# Reading a nanobody interface on a HigA antitoxin

The target is an addiction module antidote protein of the HigA family, from an Acidobacteriota bacterium; the sequence here may be one domain of it. Its binding site is mostly helical, with a hydrophobic patch bordered by acidic residues and short loops.

Target sequence: MARLKPIHPGEILREEFMVPLHLNANKLALALHVPAPSIYEIVKEERGISAEMALRLGYVFGTTPDFWLNLQSEFDLRVVRNQKEAKVKNQVRPLEVHG

Starting nanobody (VHH): QVQLVESGGGLVQAGGSLRLSCAVSGRLENTAFMGWFRQAPGKEREFVATIFSRSDSILYADSVKGRFTISRDTAKNMVFLQMNSLKIEDTALYYCAVHVFVPSPSEGGLRLTIYWGQGTQVTVSS

Modelled complex:
């Protein structure tokens, strides 16, 4: 089964937002009112985007918070699929619906 | 200045399809991404689908994935949303949006600014 590469939200933040805006982690952290290490860890793809961070990013960039949460959910689900989907499909069956 | 005009909304039965169009006019230098958002009565506006300008990557909200397809025609400055297998929950005012990098002297550089269309109503009935 072909595996799709998971796209970490940090890649999107870095490549689609920070690079074009010439924002480094320090400048973005100031705009978000968060510690710079939080941004470094997200950009390095070592930390995910929490609900609070999604809210802050939504306001700073003019998106919705769920834009960022969807990026995080997609990444998390893709990681689990790549690692465990075959096992899960083998263990779990849909509930039987009488009819 | 940038103007967006959506079209293609309407009344459709559940399971049906609609195709939304967004004509974008004006200067589009430094576009970051464009897409579709929606707002149902009494709810906050929510993300539906986006195309990123640099990478052409596409992102869908989980609720529409597999049913909706975003596309664009850059030569004509148009963005489209093909909506299939429509559900009652898809009823909303659908907005086209363009996010653009704009100079912001008060912020010492560029700022991401969003332009919205007026919206086109999609109503899904049983």
């Amino acid at each position: 089964m072909a595996r799709l590469k998971p796209i970490h939200p940090g890649e999107i933040l870095r490549e689609e937002f920070m690079v074009p805006l010439h924002l480094n982690a320090n400048k973005l952290a100031l705009a978000l009112h968060v510690p710079a290490p939080s941004i470094y860890e997200i950009v390095k793809e070592e930390r995910g985007i929490s609900a609070e961070m999604a809210l802050r990013l939504g306001y700073v960039f003019g998106t919705t918070p769920d834009f960022w949460l969807n990026l995080q959910s997609e990444f998390d689900l893709r990681v689990v699929r790549n690692q465990k989907e075959a096992k899960v499909k083998n263990q779990v069956r849909p509930l039987e619906v009488h009819g | 200045q940038v103007q967006l005009v959506e079209s293609g909304g309407g009344l459709v039965q559940a399971g049906g399809s609609l195709r939304l169009s967004c004509a974008v006019s004006g200067r589009l230098e430094n576009t970051a991404f464009m897409g579709w958002f929606r707002q149902a009565p009494g709810k906050e506006r929510e993300f539906v689908a986006t195309i990123f300008s640099r990478s052409d990557s596409i992102l869908y909200a989980d609720s529409v994935k597999g049913r909706f397809t975003i596309s664009r025609d850059t030569a004509k400055n148009m963005v489209f949303l093909q909506m299939n297998s429509l559900k009652i929950e898809d009823t909303a005012l659908y907005y086209c949006a363009v996010h653009v990098f704009v100079p912001s002297p008060s912020e010492g550089g560029l700022r991401l600014t969003i332009y919205w269309g007026q919206g086109t109503q999609v109503t899904v009935s049983s």

Numbering runs sequentially along each chain, without an antibody scheme. All structures and outcomes here are model predictions, with no experiment behind them. Each variant is built on and compared with the template, the best design up to that point, and every mutation is in the nanobody.

## The CDRs and the hydrophobic patch

Q: What happens when p.Phe33Ser and p.Arg54Leu go in together?

A: The predicted effect is negative. In the template, CDR1's Phe33 packs against target Phe17, while CDR2's Arg54 hydrogen-bonds to the backbone of target Glu15 and rests on Glu16 and Pro20. The variant has no reliable placement. Losing either the ring or the hydrogen bond donor could be responsible.

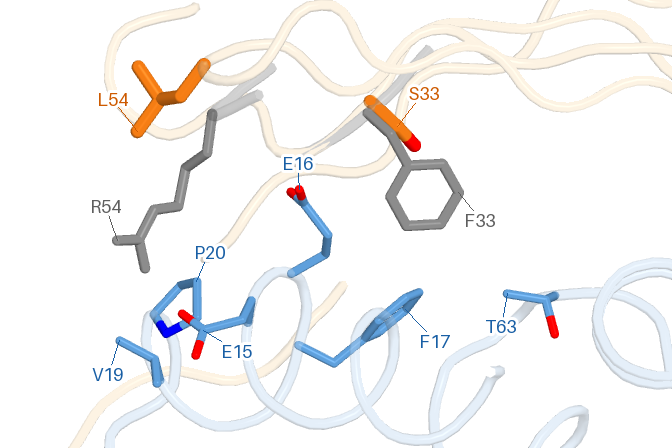
Here p.Arg54Leu and p.Phe33Ser are laid onto the earlier design's pose near target Glu15, Glu16, Phe17 and Pro20, with old side chains gray, new ones orange and target residues blue. The close-ups each come from a single predicted structure, whose polar contacts are dashed; only those that persist from model to model count as bonds in the text.

Q: And p.Phe33Trp on its own?

A: This variant is expected to be a weaker binder, and it too cannot be docked with confidence. Tryptophan keeps an aromatic ring, so the space beside target Phe17 may be selective about size and shape.

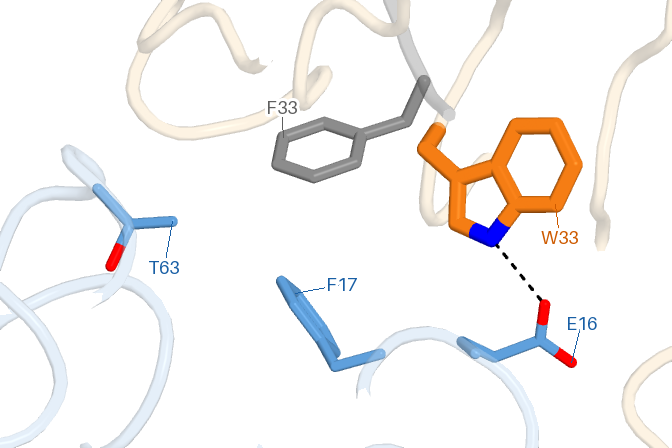
The p.Phe33Trp mutation with target Glu16, Phe17 and Thr63.

Q: What does p.Leu110Pro do in CDR3?

A: The predicted effect is neutral, so the template stays. Leu110 only grazes target Pro20 and Leu21, whereas proline packs against Leu21 and His22. That extra contact at the rim brings no evident gain.

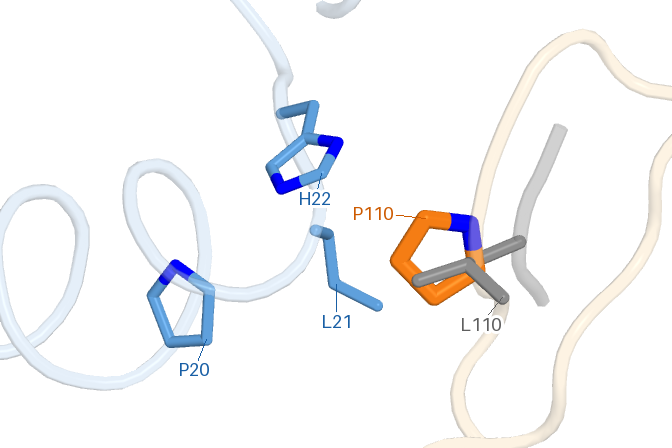
The p.Leu110Pro mutation with target Pro20, Leu21 and His22.

Q: How do p.Phe52Tyr and p.Leu110Tyr fare as a pair?

A: They are computed to be unfavorable. CDR2's Phe52 nestles among target Ile12, Glu16 and Phe67, while Leu110 is peripheral; with two tyrosines, no convincing complex emerges. A hydroxyl may be hard to bury at 52, though the added bulk at 110 could also matter.

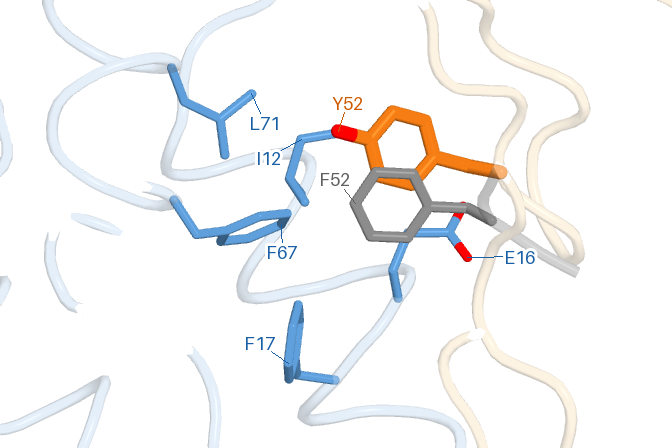
The p.Phe52Tyr mutation with target Ile12, Glu16, Phe17 and Phe67.

Q: What about p.Leu112Thr in CDR3?

A: The predicted effect is positive, and this variant becomes the template. Leu112 packs against target Phe17 and Phe61, and the smaller threonine keeps only Phe61. Elsewhere, nanobody Ala32 meets target Phe17, Phe52 reaches target Leu71, and Arg54 gains a backbone hydrogen bond with target Glu16. Nanobody Asp62 also no longer sits near the like charge of target Glu74. A shorter side chain may let the whole interface settle.

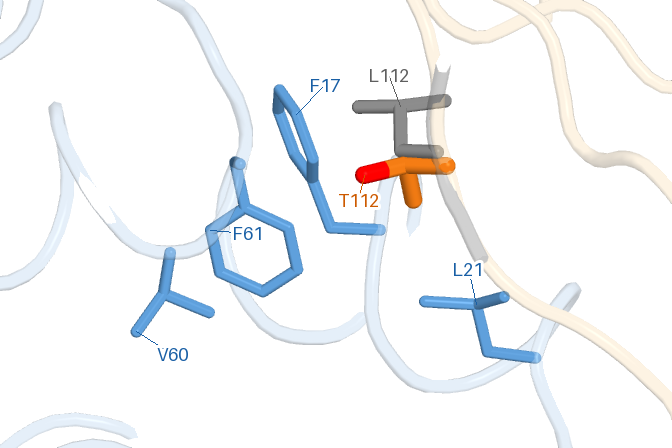
The p.Leu112Thr mutation with target Phe17, Leu21 and Phe61.

Q: What comes of p.Ser57Ile with p.Thr112Val?

A: A weaker binder is expected. In CDR2, isoleucine packs against target Ile7, which serine only brushes, and valine keeps threonine's contact with target Phe61. Nanobody His99 gains a hydrogen bond to the target Gly62 backbone, but Ala32, Thr50 and Phe52 lose packing on target Phe17, Phe67 and Leu71, respectively. The two mutations cannot be separated here.

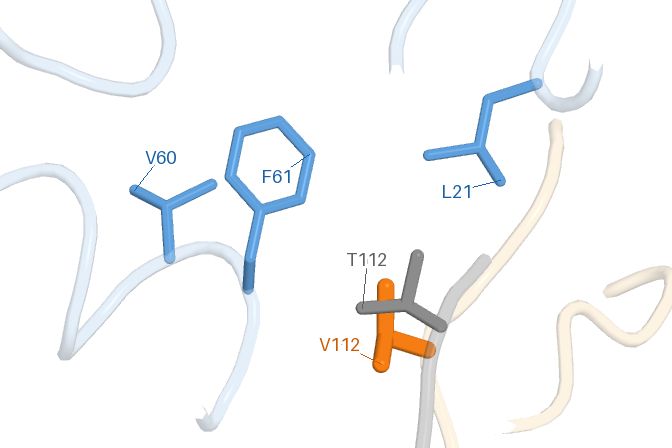
The p.Thr112Val mutation with target Leu21, Val60 and Phe61.

## CDR2's acidic border and its neighbors

Q: Does p.Asp56Gly in CDR2 change anything?

A: Its computed effect is negligible, and it is not kept. Neither residue holds a lasting contact with the target. Elsewhere, nanobody Thr112 gains a hydrogen bond to the target Phe61 backbone, while nanobody Asp62 is again close to target Glu74.

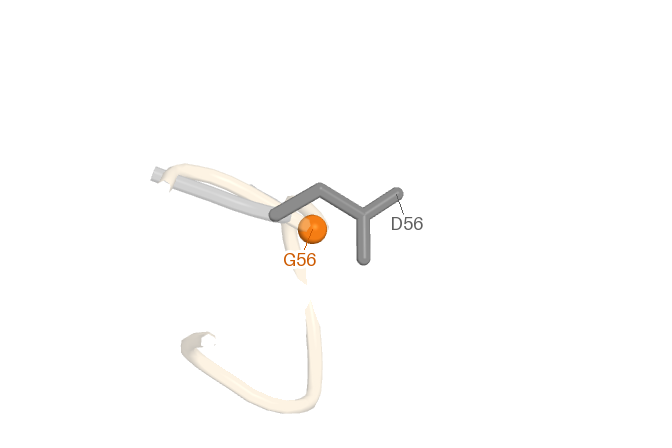
The p.Asp56Gly mutation, with no target residue near enough to draw.

Q: How does the nanobody respond to p.Ala32Lys plus p.Ile114Thr?

A: The predicted effect is strongly negative. In the template, CDR1's Ala32 touches target Phe17 and CDR3's Ile114 lies against target Gly62; the variant has no dependable binding pose. Both mutations put polar groups where nonpolar ones pack, and either might be costly.

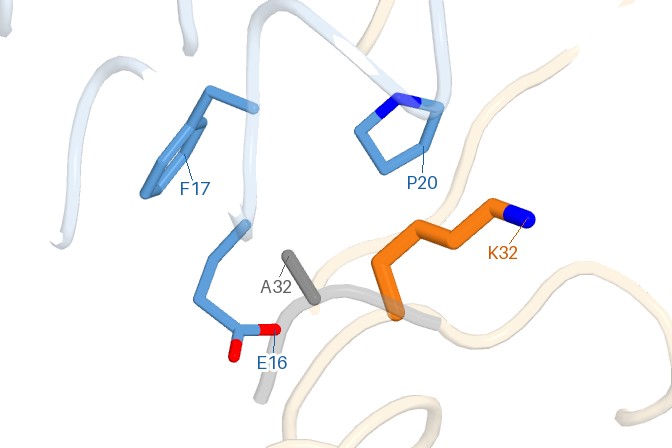
The p.Ala32Lys mutation with target Glu16, Phe17 and Pro20.

Q: What is the effect of p.Ser55Thr in CDR2?

A: Predicted binding is essentially unchanged, and serine stays. Both residues make the same hydrogen bonds with target Glu16, one involving backbone. Threonine preserves the hydroxyl, and its extra methyl seems to add little.

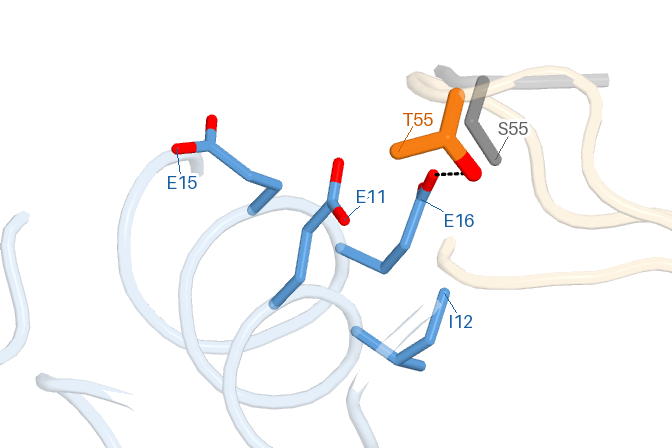
The p.Ser55Thr mutation with target Ile12, Glu15 and Glu16.

## CDR3 and the target's Phe61–Gly62 edge

Q: What does p.Phe101Trp bring to CDR3?

A: It is computed to be unfavorable. Phe101 covers target Phe17, Pro20 and Leu21, and tryptophan keeps all three while adding Glu16. The contacts alone do not explain the decline, although the larger ring may fit less comfortably.

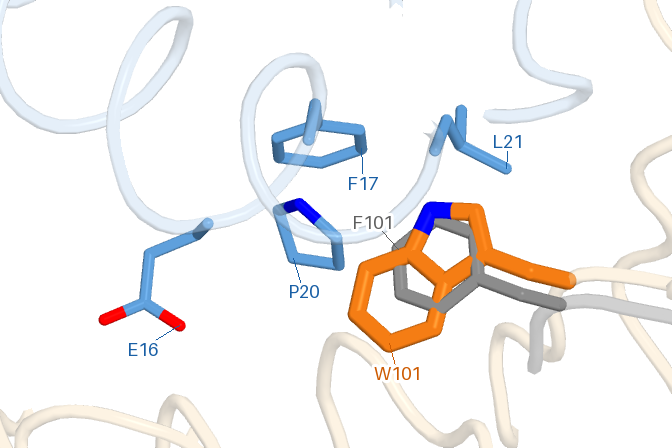
The p.Phe101Trp mutation with target Glu16, Phe17, Pro20 and Leu21.

Q: How does p.Ile114His fare?

A: The variant is expected to bind more weakly. Isoleucine packs against target Gly62, but with histidine the nanobody's position becomes uncertain. A flat, polar ring may be a poor substitute for a branched hydrocarbon here.

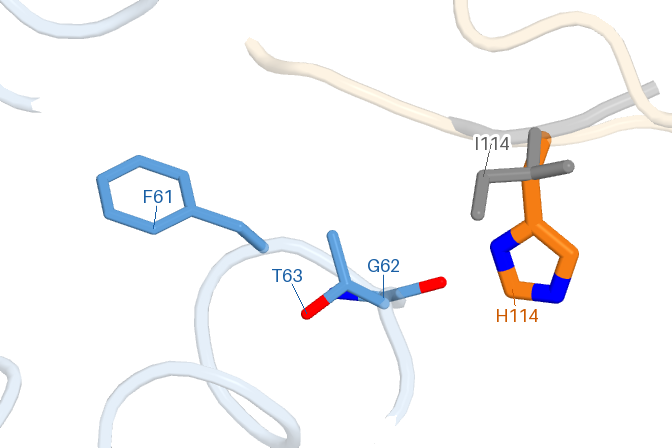
The p.Ile114His mutation with target Phe61, Gly62 and Thr63.

Q: What follows from p.His99Met in CDR3?

A: A stronger binder is expected, and this is the new template. His99 packs against target Phe17 and Phe61 and hydrogen-bonds to the Phe61 backbone; methionine packs against Phe17 and Gly62. Nanobody Thr112 now supplies a bond to that backbone. Nanobody Phe52 gains contact with target Phe17 as Ala32 and Phe33 leave it, and Phe33 also loses target Phe67. A flexible, nonpolar chain plausibly suits this patch better than histidine.

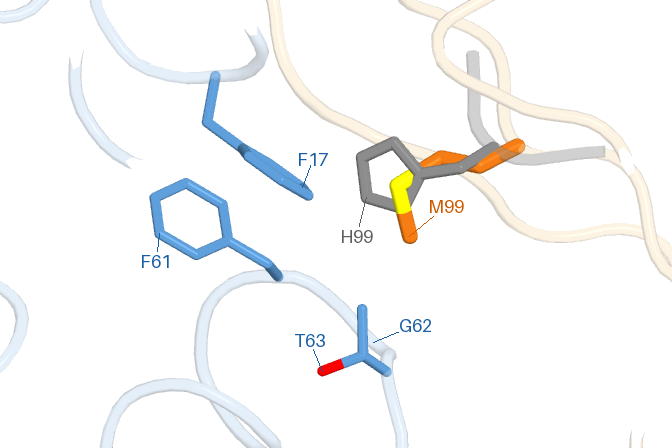
The p.His99Met mutation with target Phe17, Phe61 and Gly62.

Q: What about p.Phe33Leu alongside p.Ser55Pro?

A: The pair is computed to be highly unfavorable. In the template, Phe33 now rests on target Thr63 and Ser55 hydrogen-bonds to target Glu16. No trustworthy pose remains in the variant. Leucine lacks the ring, while proline cannot donate a hydrogen bond and constrains the loop, so both are suspects.

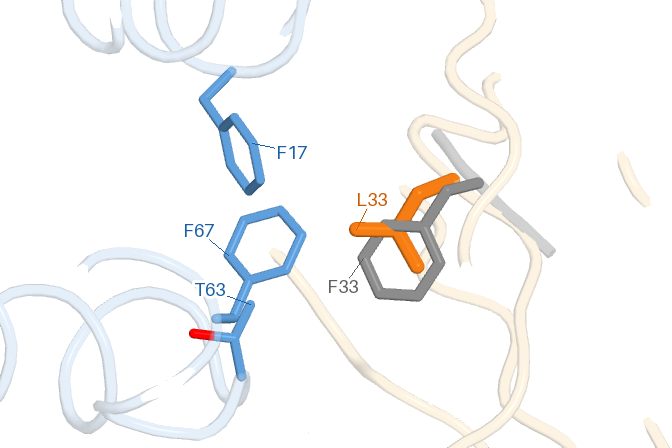
The p.Phe33Leu mutation with target Phe17, Thr63 and Phe67.

Q: How do p.Arg54Ile and p.Thr112Val combine?

A: Their predicted effect is sharply negative. Isoleucine keeps contact with target Pro20 and adds packing and a backbone hydrogen bond at Glu16, but gives up arginine's salt bridge and hydrogen bond with Glu15. Valine still packs against target Leu21 and Phe61, without threonine's backbone bond. Each mutation removes a polar link.

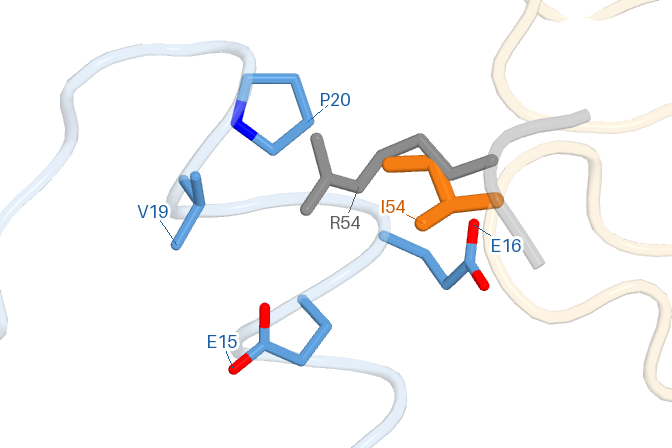
The p.Arg54Ile mutation with target Glu15, Glu16 and Pro20.

Q: What does p.Thr112Val do alone?

A: It is expected to give a much weaker binder. Valine has nearly threonine's shape and keeps the packing on target Leu21 and Phe61, but a methyl cannot hydrogen-bond to the Phe61 backbone. Nanobody Phe52 also loses target Phe17, and Met99 loses target Gly62, despite new contacts for Phe33 and Leu59. The hydroxyl probably helps anchor CDR3, and its loss could account for the preceding variant without implicating position 54.

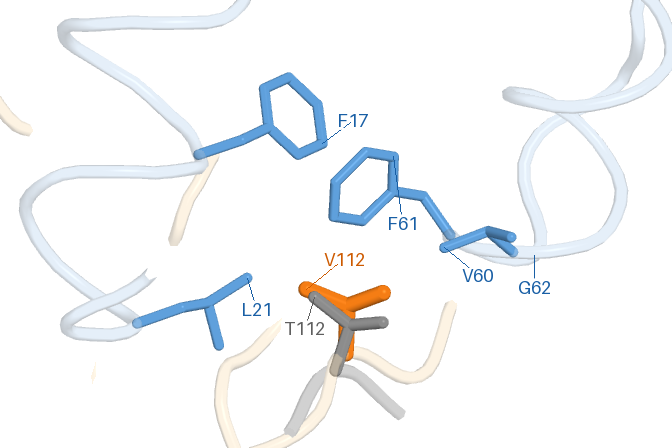
The p.Thr112Val mutation with target Leu21, Phe61 and Gly62.

Q: How does p.Ile114His behave on the Met99 template?

A: It is computed to be very unfavorable. Ile114 now only skims target Gly62, while histidine hydrogen-bonds to its backbone. That contact does not explain the drop, but histidine has now fared poorly on both templates.

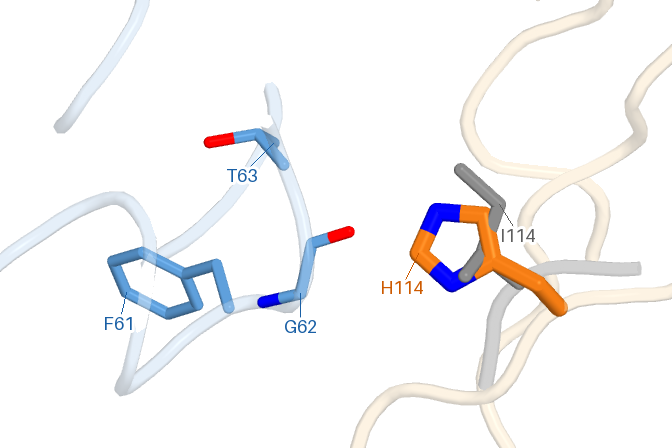
The p.Ile114His mutation beside target Phe61, Gly62 and Thr63.

## Around the target's Glu16 and Leu21

Q: What happens with p.Ser57Asn and p.Ser104Val?

A: The predicted effect is positive, and both enter the template. Ser57 has no persistent target contact, whereas asparagine hydrogen-bonds to target Glu16. CDR3's position 104 makes no stable contact before or after. An amide donor suits a glutamate and is the visible explanation, but valine could contribute through loop shape.

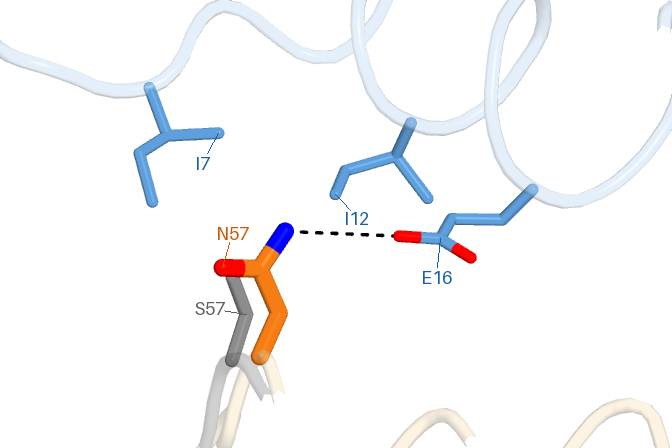
The p.Ser57Asn mutation with target Ile7, Ile12 and Glu16.

Q: What results from p.Ser55Thr with p.Thr112Val?

A: A far weaker binder is expected. Thr55 keeps serine's hydrogen bond to target Glu16 and adds packing and a backbone bond, but nanobody Asn57 loses its own bond there. Val112 keeps target Leu21 while losing both packing and the hydrogen bond at Phe61. Given the earlier single mutations, valine is the likelier cause.

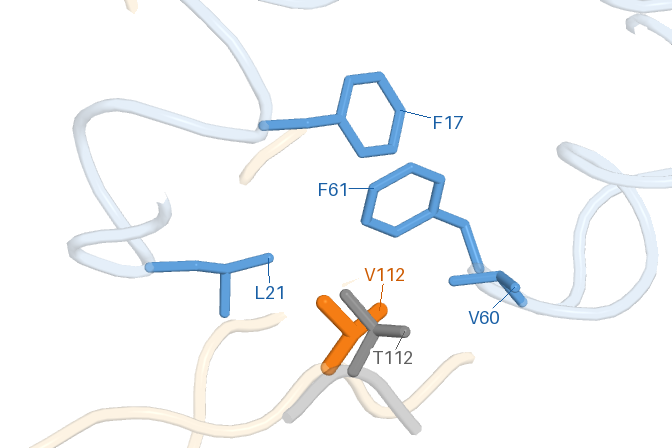
The p.Thr112Val mutation with target Phe17, Leu21 and Phe61.

Q: And p.Ala32Val with p.Thr112Val?

A: The predicted effect is heavily negative. Val32 reaches target Leu21, where alanine has no regular contact, but Val112 again loses threonine's hold on target Phe61. Nanobody Met99 shifts from target Gly62 to Phe61, and Phe33 and Ile114 gain packing. These additions apparently cannot replace the hydroxyl, and Val32's own effect remains unknown.

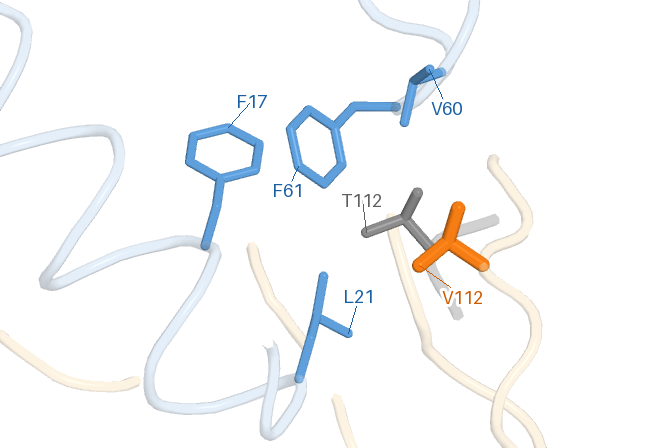
The p.Thr112Val mutation with target Leu21, Val60 and Phe61.

## What the target wants

The best design carries p.Ser57Asn, p.His99Met, p.Ser104Val and p.Leu112Thr. It is expected to be a much stronger binder than the starting nanobody, though its modelled interface is only moderately confident.

Its sequence: QVQLVESGGGLVQAGGSLRLSCAVSGRLENTAFMGWFRQAPGKEREFVATIFSRSDNILYADSVKGRFTISRDTAKNMVFLQMNSLKIEDTALYYCAVMVFVPVPSEGGLRTTIYWGQGTQVTVSS

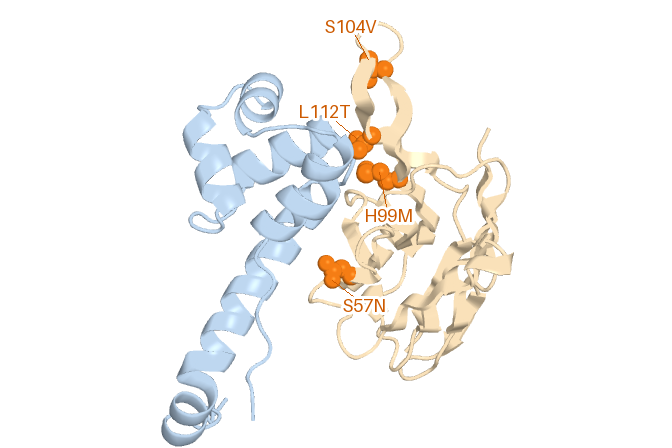
The whole complex, with the target pale blue, the nanobody pale orange and side chains that differ from the start as orange spheres.

The predictions favor nonpolar side chains of the right size over the target's hydrophobic patch: nanobody Phe52 against target Ile12, Phe17 and Phe67, Met99 against target Phe17 and Gly62, and Phe101 against target Pro20 and Leu21. They also favor keeping nanobody Phe33 and Ile114. Framework residues Phe37, Arg45, Phe47 and Lys65, with CDR2's Leu59, extend the interface across target Thr64 to Glu74, but none is varied here.

At the borders, they favor hydrogen bond donors. The clearest case is nanobody Thr112, which packs on target Leu21 and Phe61 while bonding to the Phe61 backbone. Target Glu16 accepts serine or threonine at nanobody position 55 and pairs with Asn57, and target Glu15 pairs with Arg54, although the individual value of those last two is untested. Nanobody positions 56 and 110 each tolerate the single change tried.

The predictions argue against valine at nanobody position 112, tryptophan at 33 or 101, and histidine at 114. On this target, an added contact often brings no computed gain, while removing one well-placed hydroxyl carries a large predicted cost.